Nanobody design against a nuclease-related domain-containing protein from Mammaliicoccus sciuri

The binder covers a patch of this Mammaliicoccus sciuri protein where the end of a helix runs through a short loop into a strand, beside a helical stretch from much later in the chain. The surface mixes acidic and aliphatic side chains with amides, a lysine and exposed backbone.

Target sequence: MNKIEYISYLKAIEGRTNLNIDQRKELYINQTGLEGEMYFKAILDTIVDVQYLYNLEIGTSNHIQIDFLVVSSSKIYIFEVKHYTGDWYFEEEYIKCTNSLRYPSPHIQVNKIENNIQSIVNTHNIPREIETFIIFTNSHFNLHGKRPLNQAILLPQELSRVPHLIDTNNQEANQEILNIFKQYESIYSTFYQKDINILEDQVASGLRCPNCRKLFTIVFKKTNITIDVVTVEKI

Starting nanobody (VHH) sequence: DVQLQASGGGSVQAGGSLRLSCVASQNLLSLKSMGWYRQVPGSQRERVALIQGETIDYAGSVEGRFTISRDNAKNSIYLQMNNLKPEDSAVYYCRAHKQLFYWGQGTQVTVSS

Co-folded model of the target and the binder:
């Protein structure tokens, strides 16, 4: 199951079964992550003929997932997307939100990704340097404190710089490079199936309200028009 | 993968017209863009015309003489080439952009003076 299919599955079962706290957090994290990724994807797609792979999963000795791998005439860009909101602080190995538990720094995650991509670049003698960015897409994200020394970061207001980084020259050579990375793509995802095990008989059926997404228990047919409008109050 | 079949090339005298066609194996609405490119031996491919969403772009050398169009029902794009010049002689390729670029086999256009 790929990422989009997994999120569609989670949305389809929302409110049809009793999700525990961890499953609800997983749904929220994946929906929020997808929102940030789709926002950044729209920025990339403003670049006519931009050449990139989205949500690339590489199944080598170190299984990794890459949000965006973009190829230009001079560089391979790796973009790691975070859609955090509120006030955040970088520490050496952690990022933290006010009054929250610490999370591993995105810097650690992107270093693992860059090392795996560099290994492929070396194996195939790809004549491109790698530049890795951590980008924040939520307009209500505020970063405080010192930034990590050796990590490129783009804040929400800086994302307009991205189209100016990426040229579309040497398209044939760039496509050959993307084809190389595509050959390393895993045939199955290990990131999106692991944590939800819901039995089919535990899933409620029924129509959803298109506005509030709550399930309806009763469907009415009208004699002249078969369009049924069921409000939350009728459940 | 997207498979593309181009046709409609041929020989014509300067000032004449040709219409190129390209049929895609997939719905055109699933693609980021489609376009026409041309190549003279020993040179790089150059873009002639591009449709991206509702935006159409032409190379300066063909603007006003060439018209790109699409028919979503037939999964096809077209290039109407009017007032042809000897400089327009090339192999013409259609291209689809989905995740990667996909190319047709090309069709020869020859304009004699």

All structures and effects on binding described here come from a computer model, with none measured. Residues are numbered sequentially along each chain, not by an antibody scheme.

In the starting design, binder Arg47 and Arg95 form salt bridges with target Asp49, and binder Tyr37 hydrogen-bonds to it. Lys32 in the binder's CDR1 loop pairs with target Asp45, while CDR3 spans the target's loop, strand and later helix. Each variant is built on the best design so far and compared with it, and all changes are in the binder.

1. The variant p.Leu50Ile/p.Leu100Thr/p.Phe101Gln is far less likely to bind than the starting design, by the model. Beforehand, Leu50 in CDR2 only grazes the target. In CDR3, Leu100 rests on target Leu178, and Phe101 lies against target Asp49, Gln51, Gln171 and Gln175. The variant cannot be placed reliably, so its contacts are unknown. Making two hydrophobic side chains polar probably costs packing, but the three changes cannot be judged separately.

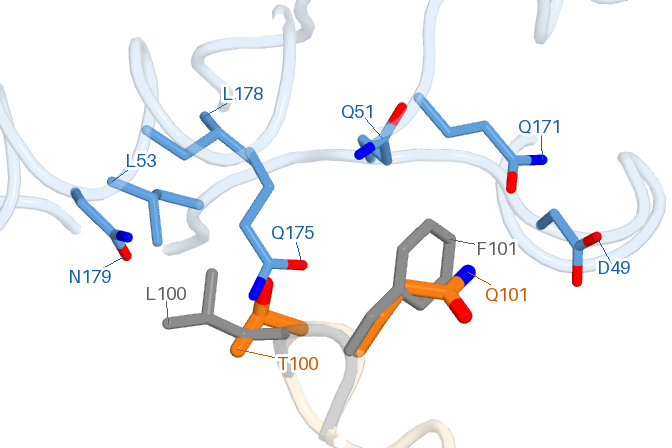
The changes p.Leu100Thr/p.Phe101Gln laid onto the earlier pose, with old side chains gray, new ones orange, and target residues including Asp49, Gln51, Gln175 and Leu178 blue. Dashes in these pictures mark polar contacts in a single prediction; the description keeps to bonds found in a majority of the models.

2. With p.Gln99Gly in CDR3, the design comes out ahead in the prediction. Gln99 lies against target Leu53 and hydrogen-bonds to target Lys182, whereas Gly99 makes a main-chain hydrogen bond with the backbone of target Tyr52. Binder Leu100 gains contact with target Leu53 and Gln175, though binder Lys32 loses its salt bridge. Glycine's small size and flexibility plausibly let the loop settle against the strand. The change is carried forward.

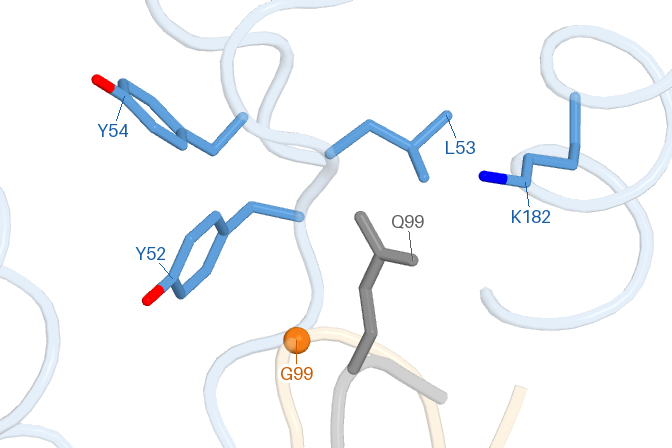
The change p.Gln99Gly beside target Tyr52, Leu53, Tyr54 and Lys182.

3. The change p.Phe101Tyr is computed to be strongly unfavorable. Phe101 sits among target Asp49, Gln51 and Gln171, with its backbone hydrogen-bonded to target Gln175, and the tyrosine version yields no trustworthy complex. Since the only addition is a hydroxyl, the site may lack room at the ring's tip, or may bury that group without a partner. Phenylalanine stays.

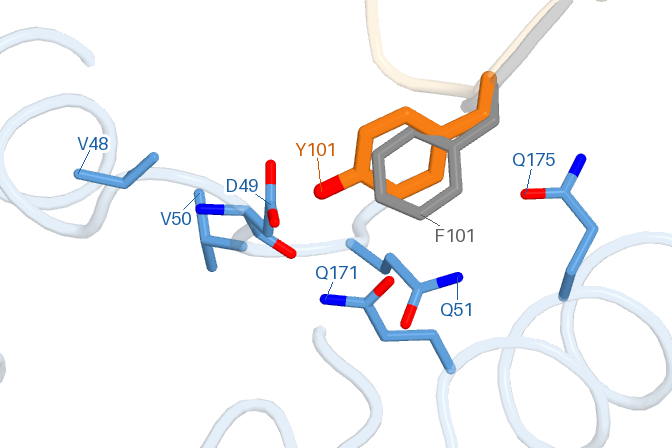
The change p.Phe101Tyr laid onto the earlier pose, among target Asp49, Gln51, Gln171 and Gln175.

4. Introducing p.His97Gln in CDR3 leaves the prediction about level. His97 hydrogen-bonds to the backbone of target Val48 and Val50 and leans on target Asp49, while Gln97 keeps only the bond to Val50. An amide can evidently stand in for the ring as a partner for that backbone, and the other contacts seem to add little here. The best design so far keeps histidine.

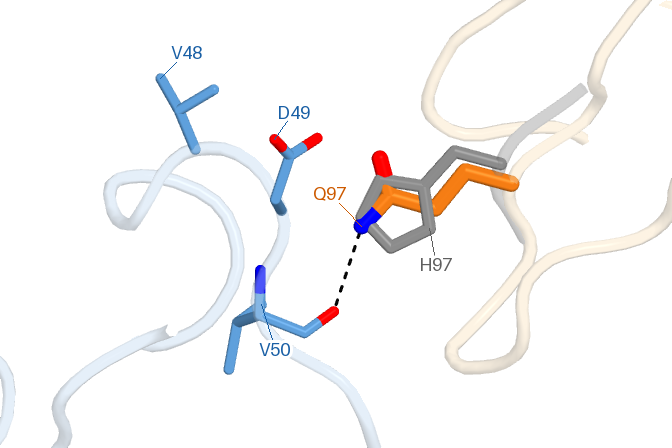
The change p.His97Gln next to target Val48, Asp49 and Val50.

5. The combination p.Leu50Ile/p.Arg95Lys/p.Phe101Leu comes out far behind in the prediction and is dropped. Leu50 is marginal to the interface, but Arg95 in CDR3 pairs with target Asp49, and Phe101 covers that same residue and nearby glutamines. No dependable pose emerges for the variant. Lysine keeps the charge without arginine's forked hydrogen-bonding group, and leucine stays hydrophobic without a flat ring. Either loss could matter, and an effect of Ile50 is not excluded.

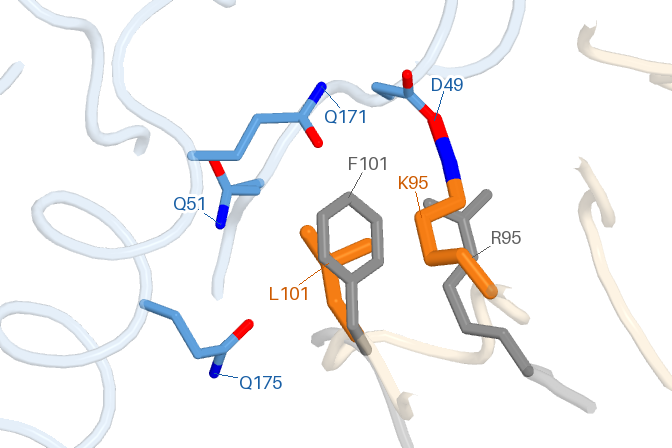
The changes p.Arg95Lys/p.Phe101Leu with target Asp49, Gln51, Gln171 and Gln175.

6. By the model, p.Lys32Ser/p.Gln52His/p.Leu100Tyr is more likely to bind. Ser32 still touches target Asp45 but gives up lysine's hydrogen bonds to the backbone of target Asp45, Ile47 and Val48. In CDR2, where Gln52 hardly reaches the target, His52 bonds to the Asp45 backbone and rests against target Thr46 and Val48. Tyr100 keeps leucine's contacts with target Gln175 and Leu178, loses Leu53, and extends along the helix to Asn179 and Lys182, hydrogen-bonding to Asn179. Elsewhere, binder Asp1 gains a salt bridge with target Lys182, and binder His97 and Phe101 gain packing against target Val50 and Gln175, respectively. This comparison cannot divide the credit, and all three changes are carried forward.

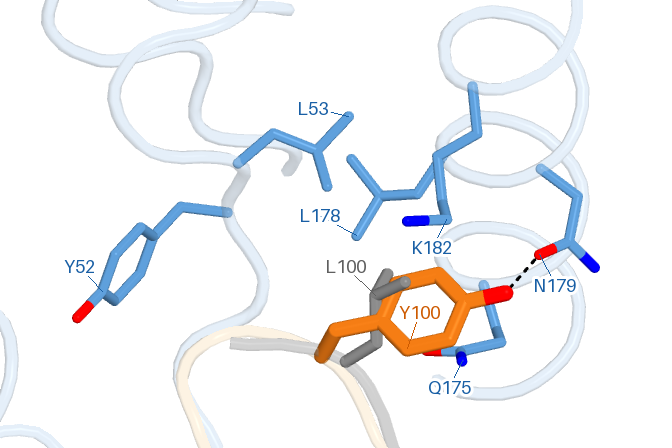
The change p.Leu100Tyr alongside target Leu53, Gln175, Leu178, Asn179 and Lys182.

7. On this new background, p.His97Gln is computed to be favorable. Gln97 retains the hydrogen bond to the backbone of target Val50 and sheds histidine's packing against Asp49 and Val50. Binder Tyr100 now adds a backbone-to-backbone hydrogen bond with target Tyr52 and contact with target Leu53. The more flexible side chain may let CDR3 seat closer to the strand. Because the same change is neutral in variant 4, its value appears to depend on the surrounding residues. Gln97 joins the best design so far.

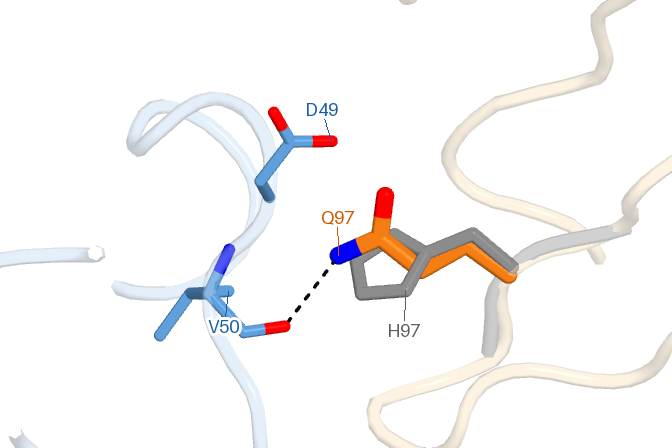
The change p.His97Gln with target Asp49 and Val50.

8. The change p.His52Pro puts the design far behind in the prediction. Pro52 still touches target Val48, but the hydrogen bond to the Asp45 backbone and the contact with Thr46 are gone. Proline has no hydrogen-bond donor and may also distort CDR2, so both chemistry and loop shape could contribute. His52 is retained.

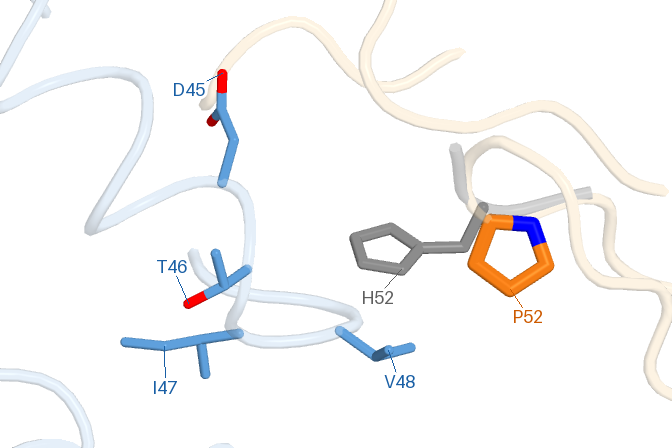
The change p.His52Pro beside target Asp45, Thr46, Ile47 and Val48.

9. A design carrying p.His52Tyr/p.Gln97Leu/p.Lys98Met is much less likely to bind, by the model, and is set aside. His52 and Gln97 each bond to target backbone, while Lys98 in CDR3 only brushes target Tyr52. The variant's position on the target is uncertain. Leucine cannot make glutamine's side-chain hydrogen bond, and tyrosine may be too long to replace histidine, but neither explanation is tested alone.

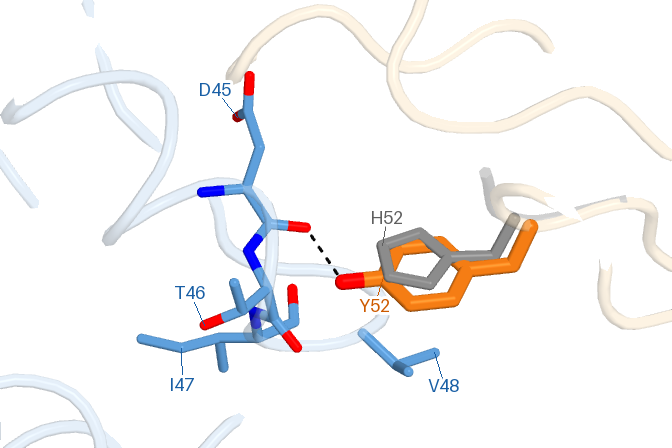
The change p.His52Tyr near target Asp45, Thr46, Ile47 and Val48.

10. Together, p.Lys98His/p.Gly99Asn/p.Phe101Arg are computed to be highly unfavorable, and none is kept. Lys98 contributes little contact, but Gly99 bonds to the target strand and Phe101 fits between the target's loop and later helix. With no reliable pose, the cause can only be inferred: asparagine may crowd the strand, and arginine puts a flexible, charged group where a nonpolar ring sits.

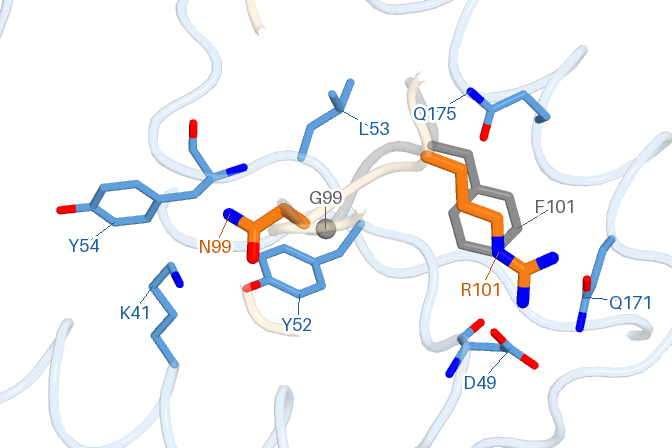
The changes p.Gly99Asn/p.Phe101Arg laid onto the earlier pose, with target Asp49, Tyr52, Leu53, Gln171 and Gln175.

11. In the prediction, p.Tyr100Ser falls far behind. Tyr100 reaches from target Leu53 across to Gln175, Leu178, Asn179 and Lys182, and the model finds no convincing placement with serine. Serine keeps a hydroxyl but is probably too short to cover this surface or reach Asn179. Tyrosine remains.

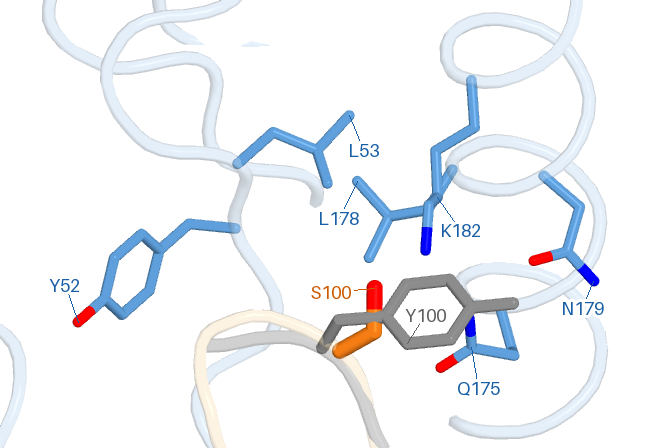
The change p.Tyr100Ser with target Leu53, Gln175, Leu178, Asn179 and Lys182.

12. The model rates p.Ser32Asn/p.His52Met/p.Tyr100Glu far less likely to bind, so the best design so far stands. The original residues contact both helical parts of the target, Ser32 and His52 around Asp45 and Tyr100 around Leu178. New contacts cannot be assigned with confidence. Methionine lacks histidine's hydrogen-bond donor, and glutamate would bring a charge near target leucines, even with Lys182 close by. The share of each change is unresolved.

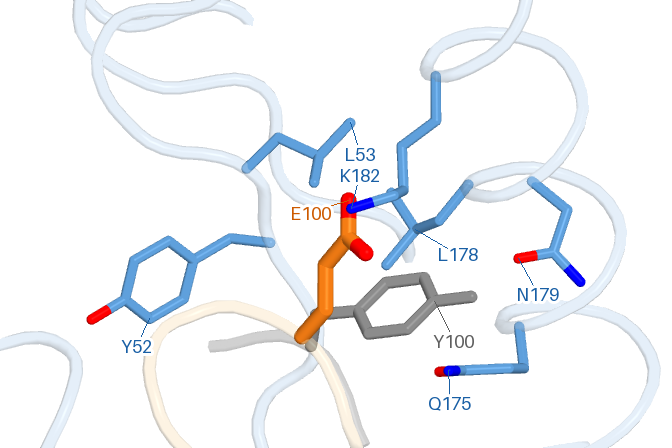
The change p.Tyr100Glu laid onto the earlier pose, near target Leu53, Leu178, Asn179 and Lys182.

13. Restoring the starting residue with p.Tyr100Leu is computed to be very unfavorable and is not adopted. Leu100 still meets target Leu53, Gln175 and Leu178, but loses Asn179, Lys182 and the backbone bond to Tyr52. Binder Phe101 also stops packing against target Gln175. This isolates one change from variant 6 and suggests that, in the present background, hydrophobic contact alone does not replace tyrosine's reach and hydrogen bonding.

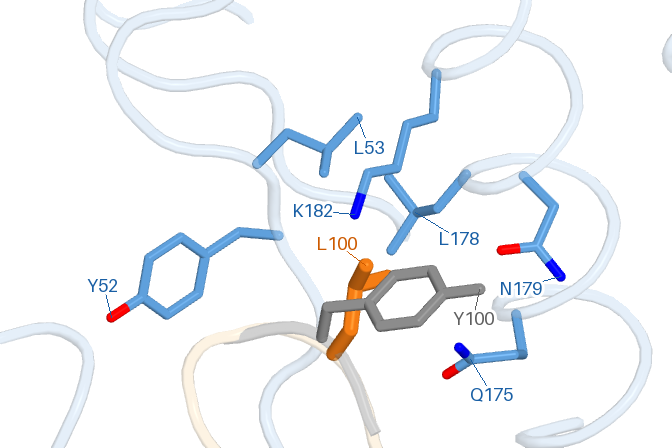
The change p.Tyr100Leu among target Tyr52, Leu53, Gln175, Leu178, Asn179 and Lys182.

14. With p.Gly99Trp, the design comes out far behind in the prediction. Gly99 lies close enough to target Tyr52 for their backbones to hydrogen-bond, and the tryptophan variant has no well-defined pose. A bulky indole plausibly blocks that approach, so glycine is kept.

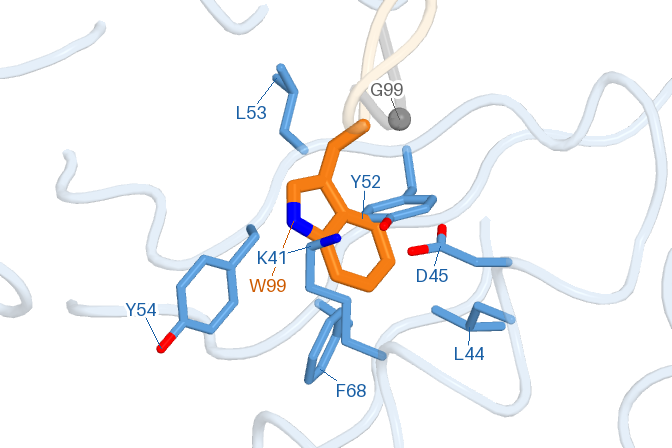
The change p.Gly99Trp laid onto the earlier pose, with target Lys41, Leu44, Tyr52, Tyr54 and Phe68.

15. The change p.Gly99Thr makes binding much less likely, by the model, and is discarded. Again no credible complex replaces the one in which Gly99 bonds to target Tyr52. Glutamine, tryptophan and the much smaller threonine all trail glycine, which suggests that this position needs either very little bulk or a backbone conformation that glycine adopts most easily.

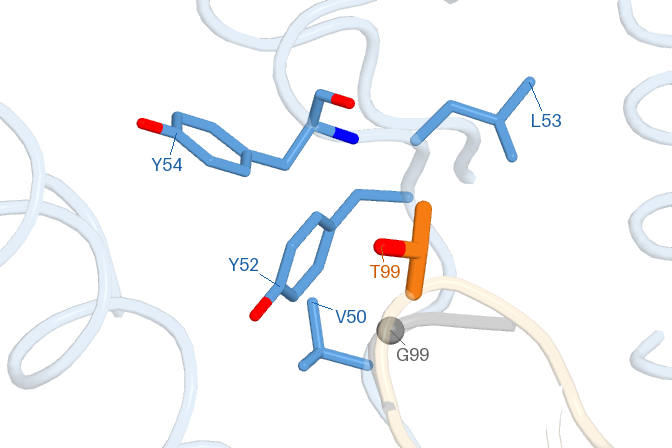
The change p.Gly99Thr beside target Val50, Tyr52, Leu53 and Tyr54.

The best design overall is variant 7, which carries p.Lys32Ser/p.Gln52His/p.His97Gln/p.Gln99Gly/p.Leu100Tyr. It comes out far ahead of the start in the prediction, and its interface is modelled with confidence.

Final sequence: DVQLQASGGGSVQAGGSLRLSCVASQNLLSLSSMGWYRQVPGSQRERVALIHGETIDYAGSVEGRFTISRDNAKNSIYLQMNNLKPEDSAVYYCRAQKGYFYWGQGTQVTVSS

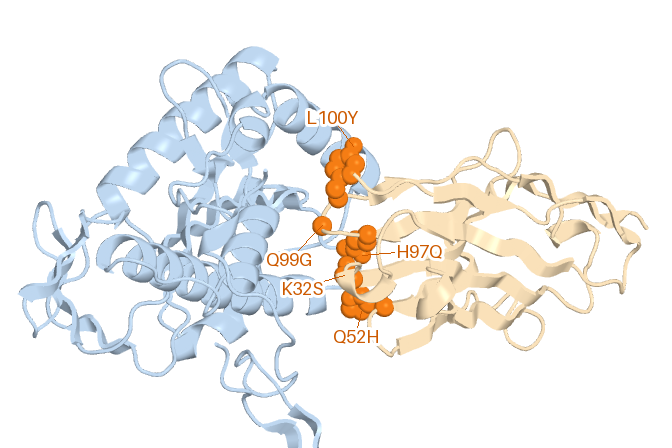
The whole final complex, with the target pale blue, the binder pale orange and the side chains that differ from the start as orange spheres.

The predictions favor a binder whose CDR3 pairs with the target strand and sets two aromatic rings against the neighboring surface. Gly99 and Tyr100 bond to the backbone of target Tyr52, the tyrosine side chain covers the helix from Gln175 to Lys182, and Phe101 lies between target Asp49 and the nearby glutamines. Side chains that hydrogen-bond to target backbone are preferred at binder positions 52 and 97, with histidine at 52 and, alongside the other retained changes, glutamine at 97. Binder Arg47 and Arg95 pair with target Asp49, and binder Asp1 with target Lys182, although neither these residues nor Ser32 are tested individually. The predictions argue against adding a side chain at 99, shortening Tyr100, placing proline at 52, or replacing Phe101, even with tyrosine.